The starting design was a helical minibinder of 65 residues, modelled against an acyltransferase from Bacteroidales. Its second and third helices lay against the helical N-terminal stretch of the target, and helix 2 also reached a neighbouring loop. All structures and outcomes were computed rather than measured, with a model's score for the interface judging each change.

Target sequence: MSKIKEIIKNLLGRYYSLRYNIINSGGLYVGMGTKIVNRGHLSCGRGVKIRPSVYLCCDHNARLVFGDNCEIGNHSTIFSYGEIVFGDGVLTAPNVHIVDHNHEYEDPFTHIYKQGVRYNPGDRVVIGDGSWLGKNVVVIGNVSIGKNCVIAANSVVTKDVPDYSIAAGIPARVIKRYDFDRKEWVKLQ

Starting design: MSELEKKLKRILEKETYEKASKEGKIAVYDAAMEYIADILENYEDDEEKQKEALKIANMILKEIS

In silico complex, binder last:
Amino acid sequence: MSKIKEIIKNLLGRYYSLRYNIINSGGLYVGMGTKIVNRGHLSCGRGVKIRPSVYLCCDHNARLVFGDNCEIGNHSTIFSYGEIVFGDGVLTAPNVHIVDHNHEYEDPFTHIYKQGVRYNPGDRVVIGDGSWLGKNVVVIGNVSIGKNCVIAANSVVTKDVPDYSIAAGIPARVIKRYDFDRKEWVKLQ
Amino acid sequence: MSELEKKLKRILEKETYEKASKEGKIAVYDAAMEYIADILENYEDDEEKQKEALKIANMILKEIS
């Protein structure tokens, strides 16, 4: 990367930090066409890359936190109404959708749009260090994905995924775990 | 010349820009940063555009600092 290109990239990151009140620990990159709505607490560790055409929303009193060296793939959306926390080195492929809230639906005698949005205090989405979310993954909180996990493409995560796991499907289920004694990924059942 | 670049040059005309509201000036800065991001993504071999982008970015950051 040329010296001029790197300088411009850093200036863009500084601009977006000032413009949208993002706490930027340095090296923030925001790609073309990315939209940011920050009414809460939005913070980035060092070297966070937000690829083009991403939509970030951090609502009033909400938190959206990225650890160091996270990368959010093109056309992804992350909507925090409570709390969404990425550890360090989390990678998402393109078109990943992450939310910590849902519409109410439990009253069958009232149309869903009239039941409002459910967000319980303490509900959140956590994605642990070093995890990788494949293309078109959807994460719907309240859920915790552990560290060093792989979420297979086109999966929908609605339940916790333990550390060092590979999960897949709709809804996602753990299909492999890392066995530290054998030093290999082992298929479950 | 892109349509965004043409718009930026008209808006950045000294007389027009100095009379713009605070919201209008912020809109100009947002548009300029989109133009600069486009240069980084789509014109990485165009050294003249990159030098122009650097100038604009520095000017805007100096203004809002």
């Amino acid at each position: 990367m040329s010296k001029i290109k790197e300088i411009i990239k850093n200036l863009l990151g500084r601009y977006y930090s000032l413009r949208y009140n993002i706490i930027n620990s340095g090296g923030l990159y925001v790609g073309m066409g990315t939209k940011i709505v920050n009414r809460g607490h939005l913070s980035c560790g060092r070297g966070v890359k937000i690829r083009p055409s991403v939509y970030l929303c951090c609502d009033h009193n909400a938190r959206l936190v990225f650890g160091d060296n996270c990368e959010i793939g093109n056309h992804s959306t992350i909507f925090s109404y409570g709390e969404i926390v990425f550890g360090d080195g989390v990678l998402t492929a393109p078109n990943v959708h992450i939310v910590d809230h849902n519409h109410e639906y439990e009253d069958p005698f009232t149309h869903i749009y009239k039941q409002g949005v459910r967000y319980n205090p303490g509900d959140r989405v956590v994605i642990g260090d070093g995890s990788w979310l494949g293309k078109n993954v959807v994460v719907i909180g309240n859920v915790s994905i552990g560290k060093n996990c792989v979420i297979a493409a086109n999966s929908v995560v609605t339940k916790d995924v333990p550390d060092y796991s590979i999960a897949a499907g709709i809804p996602a289920r753990v299909i492999k775990r890392y066995d530290f004694d054998r030093k290999e990924w082992v298929k479950l059942q | 010349m892109s349509e965004l670049e043409k718009k930026l040059k008209r808006i950045l005309e000294k007389e027009t820009y100095e009379k713009a509201s605070k919201e209008g000036k912020i809109a100009v800065y947002d548009a300029a940063m989109e133009y600069i991001a486009d240069i980084l993504e789509n014109y990485e071999d165009d050294e003249e555009k990159q030098k122009e982008a650097l100038k604009i970015a520095n000017m805007i950051l100096k203004e809002i600092s």

The middle of the interface was largely hydrophobic. Binder M33 and I36 rested on target L12, and binder L40 on target K5, I8 and K9. From helix 3, binder L54 covered target I4, I7 and I8, while binder A57 and L61 met target L11. Target Y15 was surrounded by binder Y29, M33, I60, L61 and I64.

Polar contacts bordered this patch. Binder D30 hydrogen-bonded to target Y15 and formed a salt bridge with target R19. Along the loop, binder E34 hydrogen-bonded to the backbone of target G33, binder E41 to target Y29, and binder A37 and D38 leaned on target M32.

The first candidate made the binder edits D30L and L61W, and its predicted affinity was much lower than that of the start. The model could not place it reliably. Leucine cannot reproduce the salt bridge from D30 to target R19, and tryptophan may have been too large for the space L61 occupied among target L11, R14 and Y15. Either edit could have been responsible.

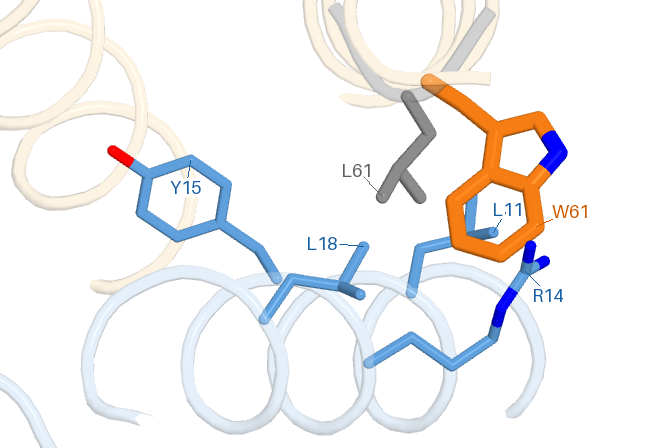
L61W with the candidate laid onto the earlier pose, showing the old side chain in gray, the new one in orange, and target L11, R14, Y15 and L18 in blue. Each close-up shows one of several predicted models, with close polar atoms joined by dashes; some don't hold up in repeat predictions, and the text doesn't count them.

M33W with K51Y was inferior to the start by the score. M33 had sat against target L12 and Y15, whereas K51 only grazed target I4. No dependable binding mode emerged, so crowding by the new rings was only a possible explanation.

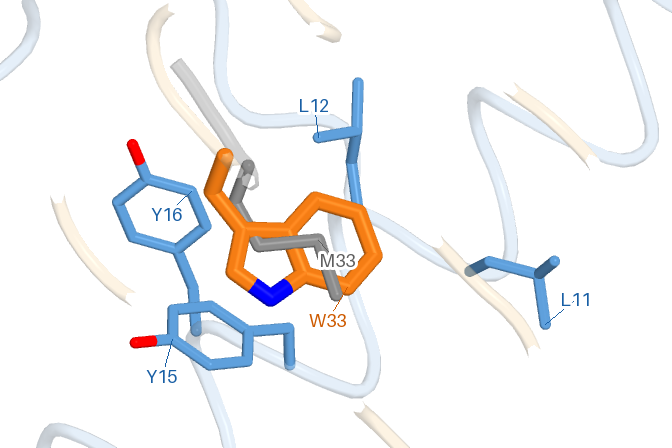
M33W beside target L11, L12, Y15 and Y16.

Combining E41D and I60E gave a much poorer predicted binder, whose position on the target was uncertain. The shorter aspartate may have fallen short of target Y29, and I60E put a charge where a hydrophobic side chain had touched target Y15.

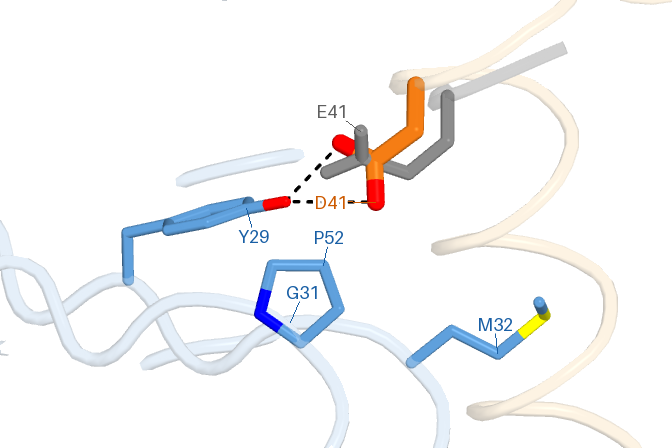
E41D with target Y29, G31, M32 and P52.

With L54K and A57Y, predicted affinity was lower than for the start. The original residues had faced the aliphatic surface of target I4, I7, I8 and L11. Burying a lysine there, or fitting a tyrosine into the room of an alanine, could be costly, though there was no trustworthy pose to confirm either.

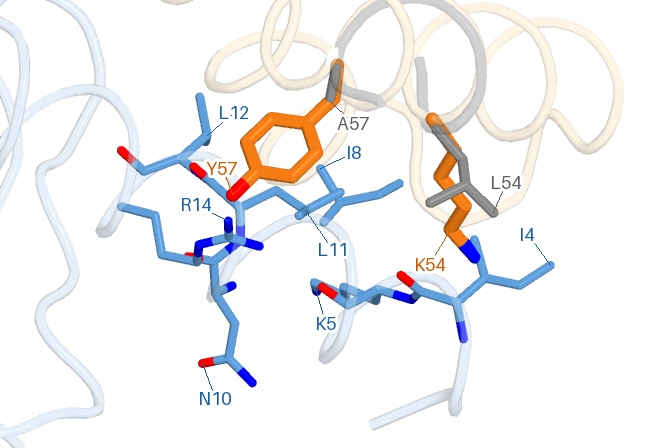
L54K and A57Y overlaid on the earlier pose, near target I4, I8, L11 and R14.

The pair D30A and E41D was far inferior by the score, and the start remained the current lead. Alanine removed the carboxylate that had engaged target R19, while the side chain that had reached target Y29 was again shortened. The model found no convincing arrangement for the complex.

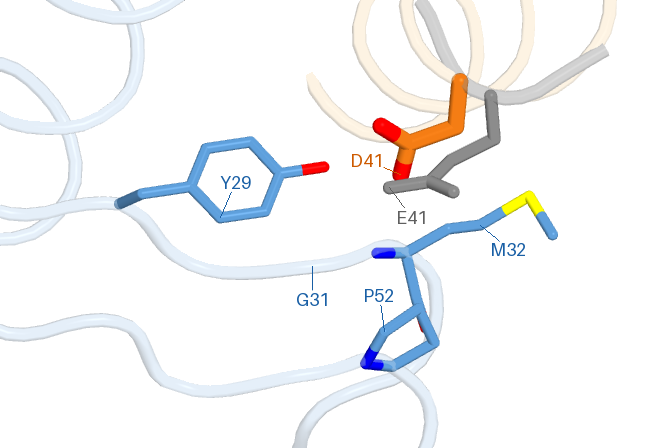
E41D superposed on the earlier pose, with target Y29, G31, M32 and P52.

M33F together with E34Q gave much higher predicted affinity. F33 kept the contacts with target L12 and Y15, now through a rigid aromatic ring. Q34 hydrogen-bonded to the backbone of target G31 in place of G33, and lay against target G31 and M32.

The neighbours shifted as well. Binder A37 and D38 left target M32, with A37 settling on target L12 and Y29, and binder E41 exchanged its hydrogen bond to target Y29 for a salt bridge with target K49. A closer fit along helix 2 was a plausible cause, but the two edits were not tested separately. Both were carried forward in what became the current lead.

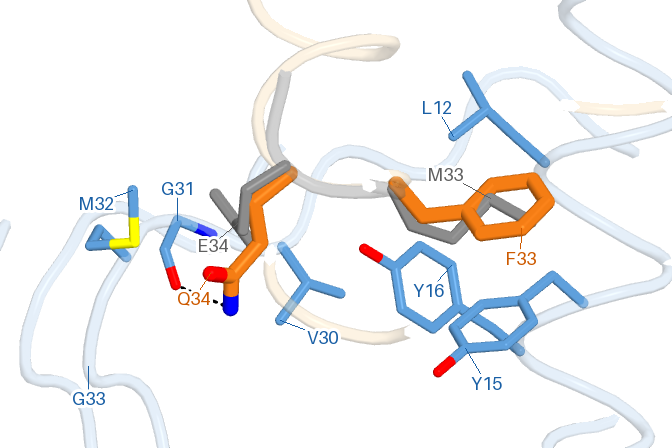
E34Q and M33F with the old binder laid onto the new pose, among target L12, Y15, G31, M32 and G33.

A candidate carrying Y29F and E41W was a much poorer predicted binder than the current lead. Binder F29 only brushed target Y15, where the tyrosine had made firm contact. W41 lay on target K9 and Y29 but gave up the salt bridges of E41 to target K49 and R51. Binder Q34 also lost target G31, and binder L61 lost target R14. The new aromatic contacts apparently did not make up for these losses.

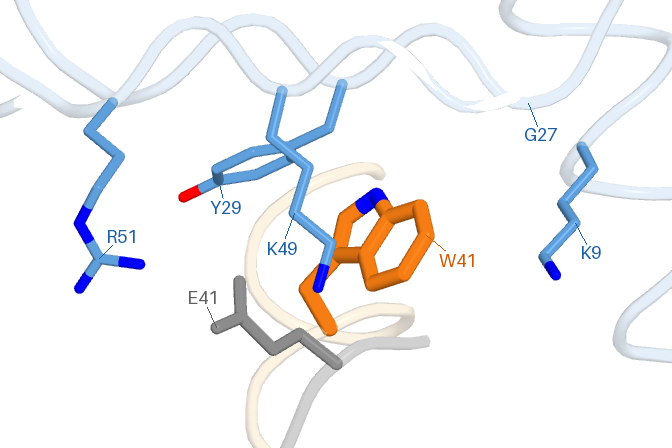
E41W among target K9, Y29, K49 and R51.

Predicted affinity was much lower after E44V and I64L. Binder position 44 skimmed target K5 both before and after, and L64 touched target Y15 as I64 had. These contacts did not explain the drop.

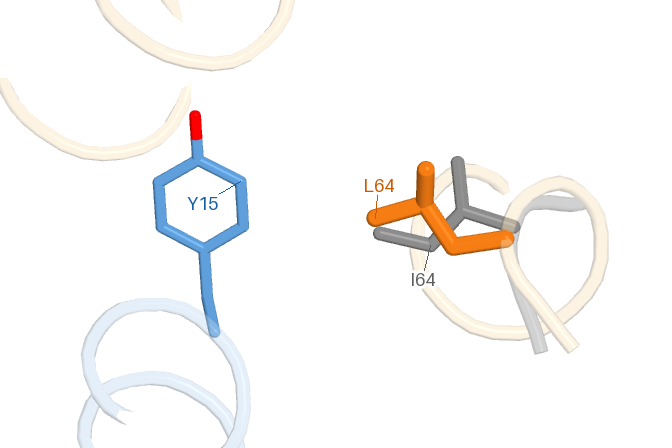
I64L next to target Y15, with the old binder overlaid on the new pose.

Y35E plus Q50Y was superior to the current lead by the score. Q50 had made only glancing contact with target S2, I4, K5 and I8, whereas Y50 rested on target M1 and K5. Binder E47 gained contact with target M1, and binder D38 with target Y29. Position 35 had no consistent target partner in either form, so the broad tyrosine ring was the likelier contributor, although an indirect effect of Y35E could not be excluded. This candidate became the current lead, adding both edits to M33F and E34Q.

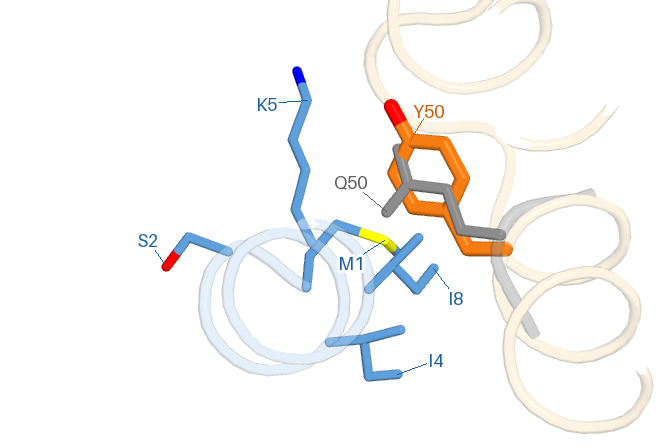
Q50Y with target M1, S2, I4, K5 and I8.

I36F and Y50K produced a far poorer predicted binder, which could not be positioned with confidence. Lysine removed the ring from target M1 and K5 and may have been repelled by K5. Phenylalanine may also have fitted badly where I36 had met target L12.

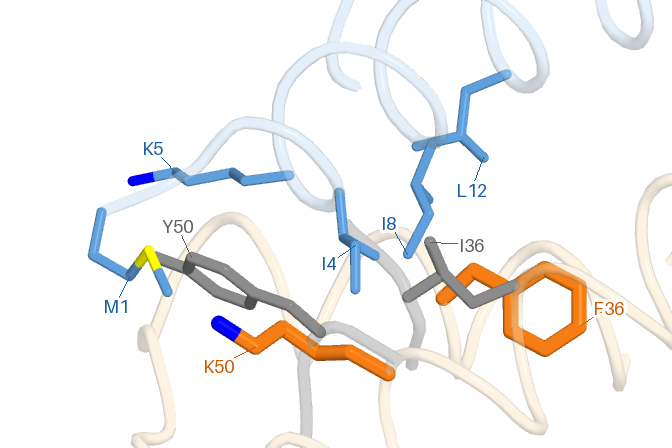
Y50K and I36F with target M1, I4, K5, I8 and L12.

For D38Y with I60Y, predicted affinity was far lower. In the current lead, D38 lay against target Y29 and hydrogen-bonded to it, while I60 scarcely reached target Y15. The added bulk might have disturbed either site, but the modelled complex was too uncertain to tell.

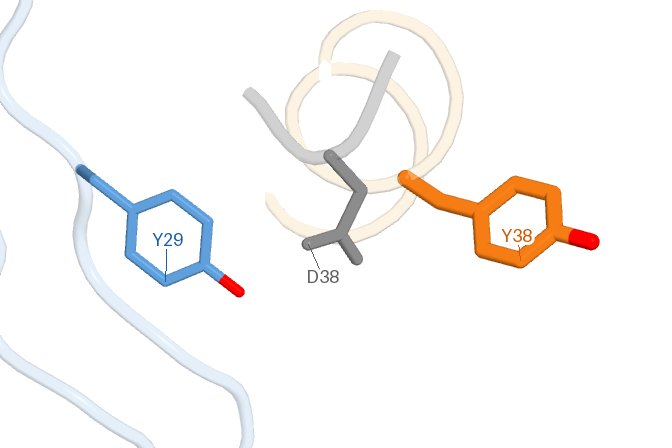
D38Y laid onto the earlier pose beside target Y29.

Pairing D38Y with Y50W was inferior to the current lead by the score. Y38 sat on target M32 instead of Y29, and W50 touched target K5 and I8 but no longer M1. Binder Q34 gained hydrogen bonds to target Y16 and the G33 backbone, and binder E41 to target Y29. However, Q34 lost its packing against target G31, and binder I36 and A37 came off target L12, which suggested that the new bonds did not offset a looser fit.

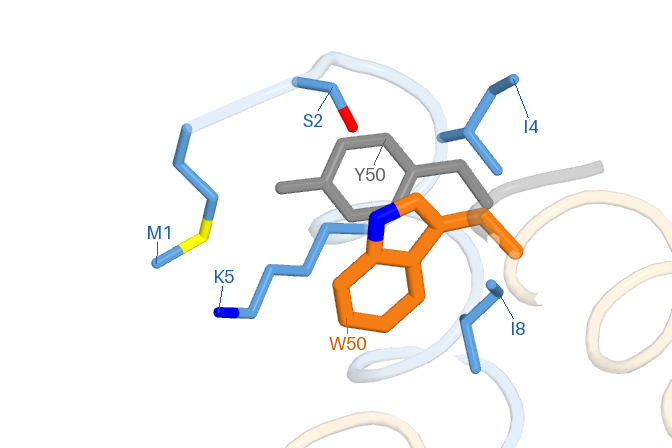
Y50W near target M1, S2, I4, K5 and I8.

The edits Q34L and D38F left predicted affinity much lower. Both new side chains gathered on target M32, giving up target G31 and Y29 respectively. Binder I36 and A37 again lost target L12, and A37 also lost target Y29. A more hydrophobic face toward the loop seemed to draw helix 2 out of its earlier position.

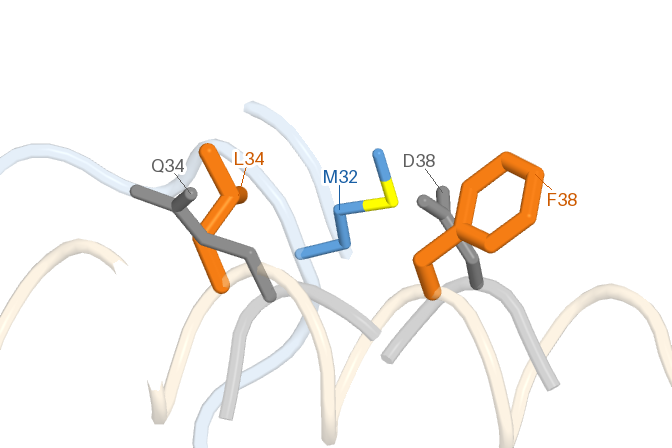
Q34L and D38F around target M32, with the old binder superposed on the new pose.

D38E alongside N58Y made a poorer predicted binder. Y58 gained firm contact with target L11, which N58 had hardly reached. E38 kept the negative charge but moved from target Y29 to M32, as the aromatic replacements had. Binder A37 made the same move, binder I36 lost target L12, and binder Q34 traded contact with target G31 for hydrogen bonds to target Y16 and G33. The recurring shift suggested that the short length of aspartate mattered at position 38.

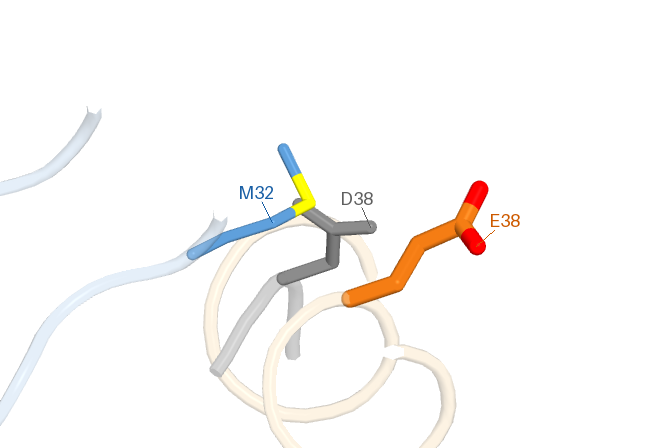
D38E beside target M32, with the old binder laid onto the new pose.

By the score, A37E with L54M was far inferior. M54 covered target I7 and I8 as leucine had. E37 retained target L12 and Y29 and added hydrogen bonds to target Y16 and the V30 backbone, but binder D38 lost target Y29 and binder Q34 lost target G31. Burying a carboxylate in a space suited to alanine may have cost more than its hydrogen bonds returned.

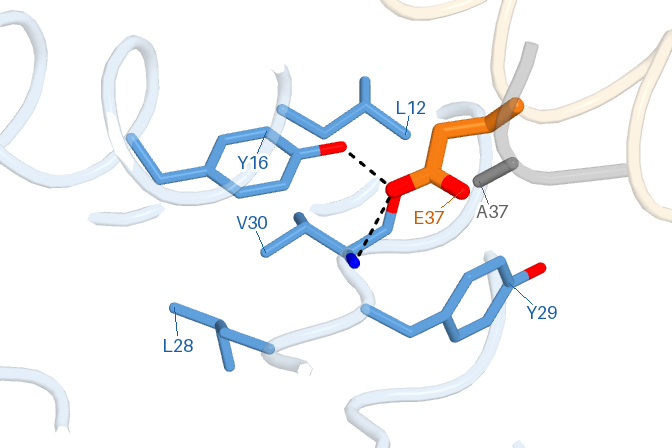
A37E among target L12, Y16, L28, Y29 and V30.

Introducing D30Y and D45M resulted in much lower predicted affinity, with no well-defined pose. D45 had been marginal, only just reaching target M1, whereas D30 had engaged target Y15 and R19 closely. Losing D30 was the more likely cause, in keeping with the candidates that put leucine or alanine there.

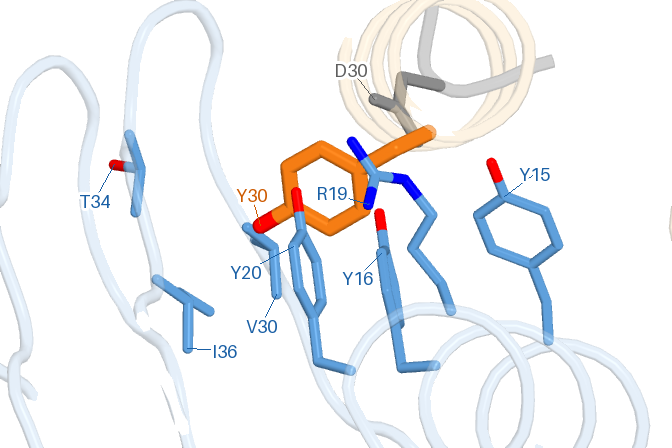
D30Y overlaid on the earlier pose, near target Y15, Y16, R19 and Y20.

E41D combined with I60F was a much poorer predicted binder than the current lead. D41 lost the salt bridges to target K49 and R51 and only grazed R51, while F60 had no lasting target contact. Binder K51 gained target I4, but packing was lost between binder D30, Q34 and A37 and target R19, G31 and L12, respectively. Aspartate appeared too short for position 41, consistent with its earlier appearances, although it was never tested alone.

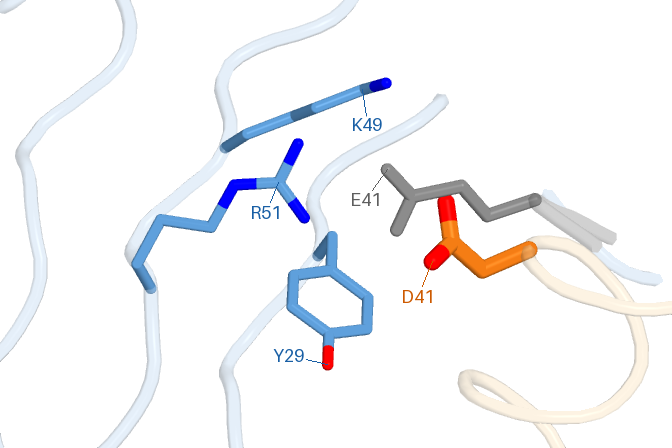
E41D with target Y29, K49 and R51.

The best design overall carried M33F, E34Q, Y35E and Q50Y. Its predicted affinity was much higher than that of the start, and its interface was modelled with confidence.

Final design: MSELEKKLKRILEKETYEKASKEGKIAVYDAAFQEIADILENYEDDEEKYKEALKIANMILKEIS

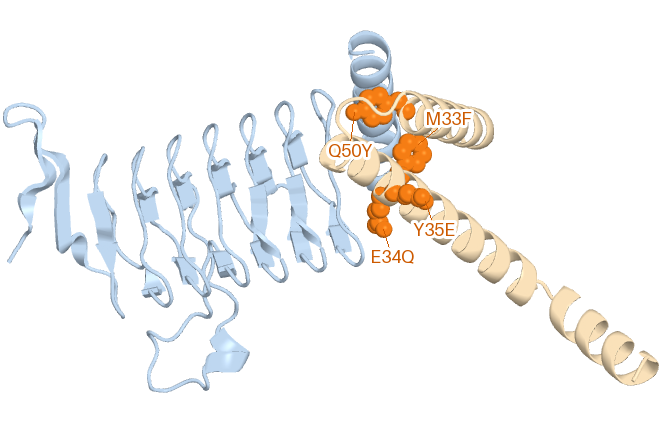
The whole final complex, with the target in pale blue, the binder in pale orange, and the side chains that differ from the start as orange spheres.

Because every candidate carried two edits, preferences at single positions remained inferences. Along the target helix, the predictions favored a closely fitted hydrophobic face: binder F33 and I36 on target L12, binder L40 and L54 around target I8, and binder A57 and L61 on target L11. Binder Y29, F33, L61 and I64 enclosed target Y15. They also favored a small residue at binder position 37, against target L12 and Y29, and a tyrosine at binder position 50 over target M1 and K5.

Around that face, the predictions favored polar binder side chains of particular lengths: aspartate at 30 for target Y15 and R19, neutral glutamine at 34 for target G31 and M32, short aspartate at 38 for target Y29, and longer glutamate at 41 for target K49 and R51. They disfavored candidates that removed or resized those acids, put charges into the hydrophobic face, or placed tryptophan at binder position 33, 41, 50 or 61. Extra hydrogen bonds or aromatic contacts brought no predicted gain when helix 2 lost packing against target L12 or Y29.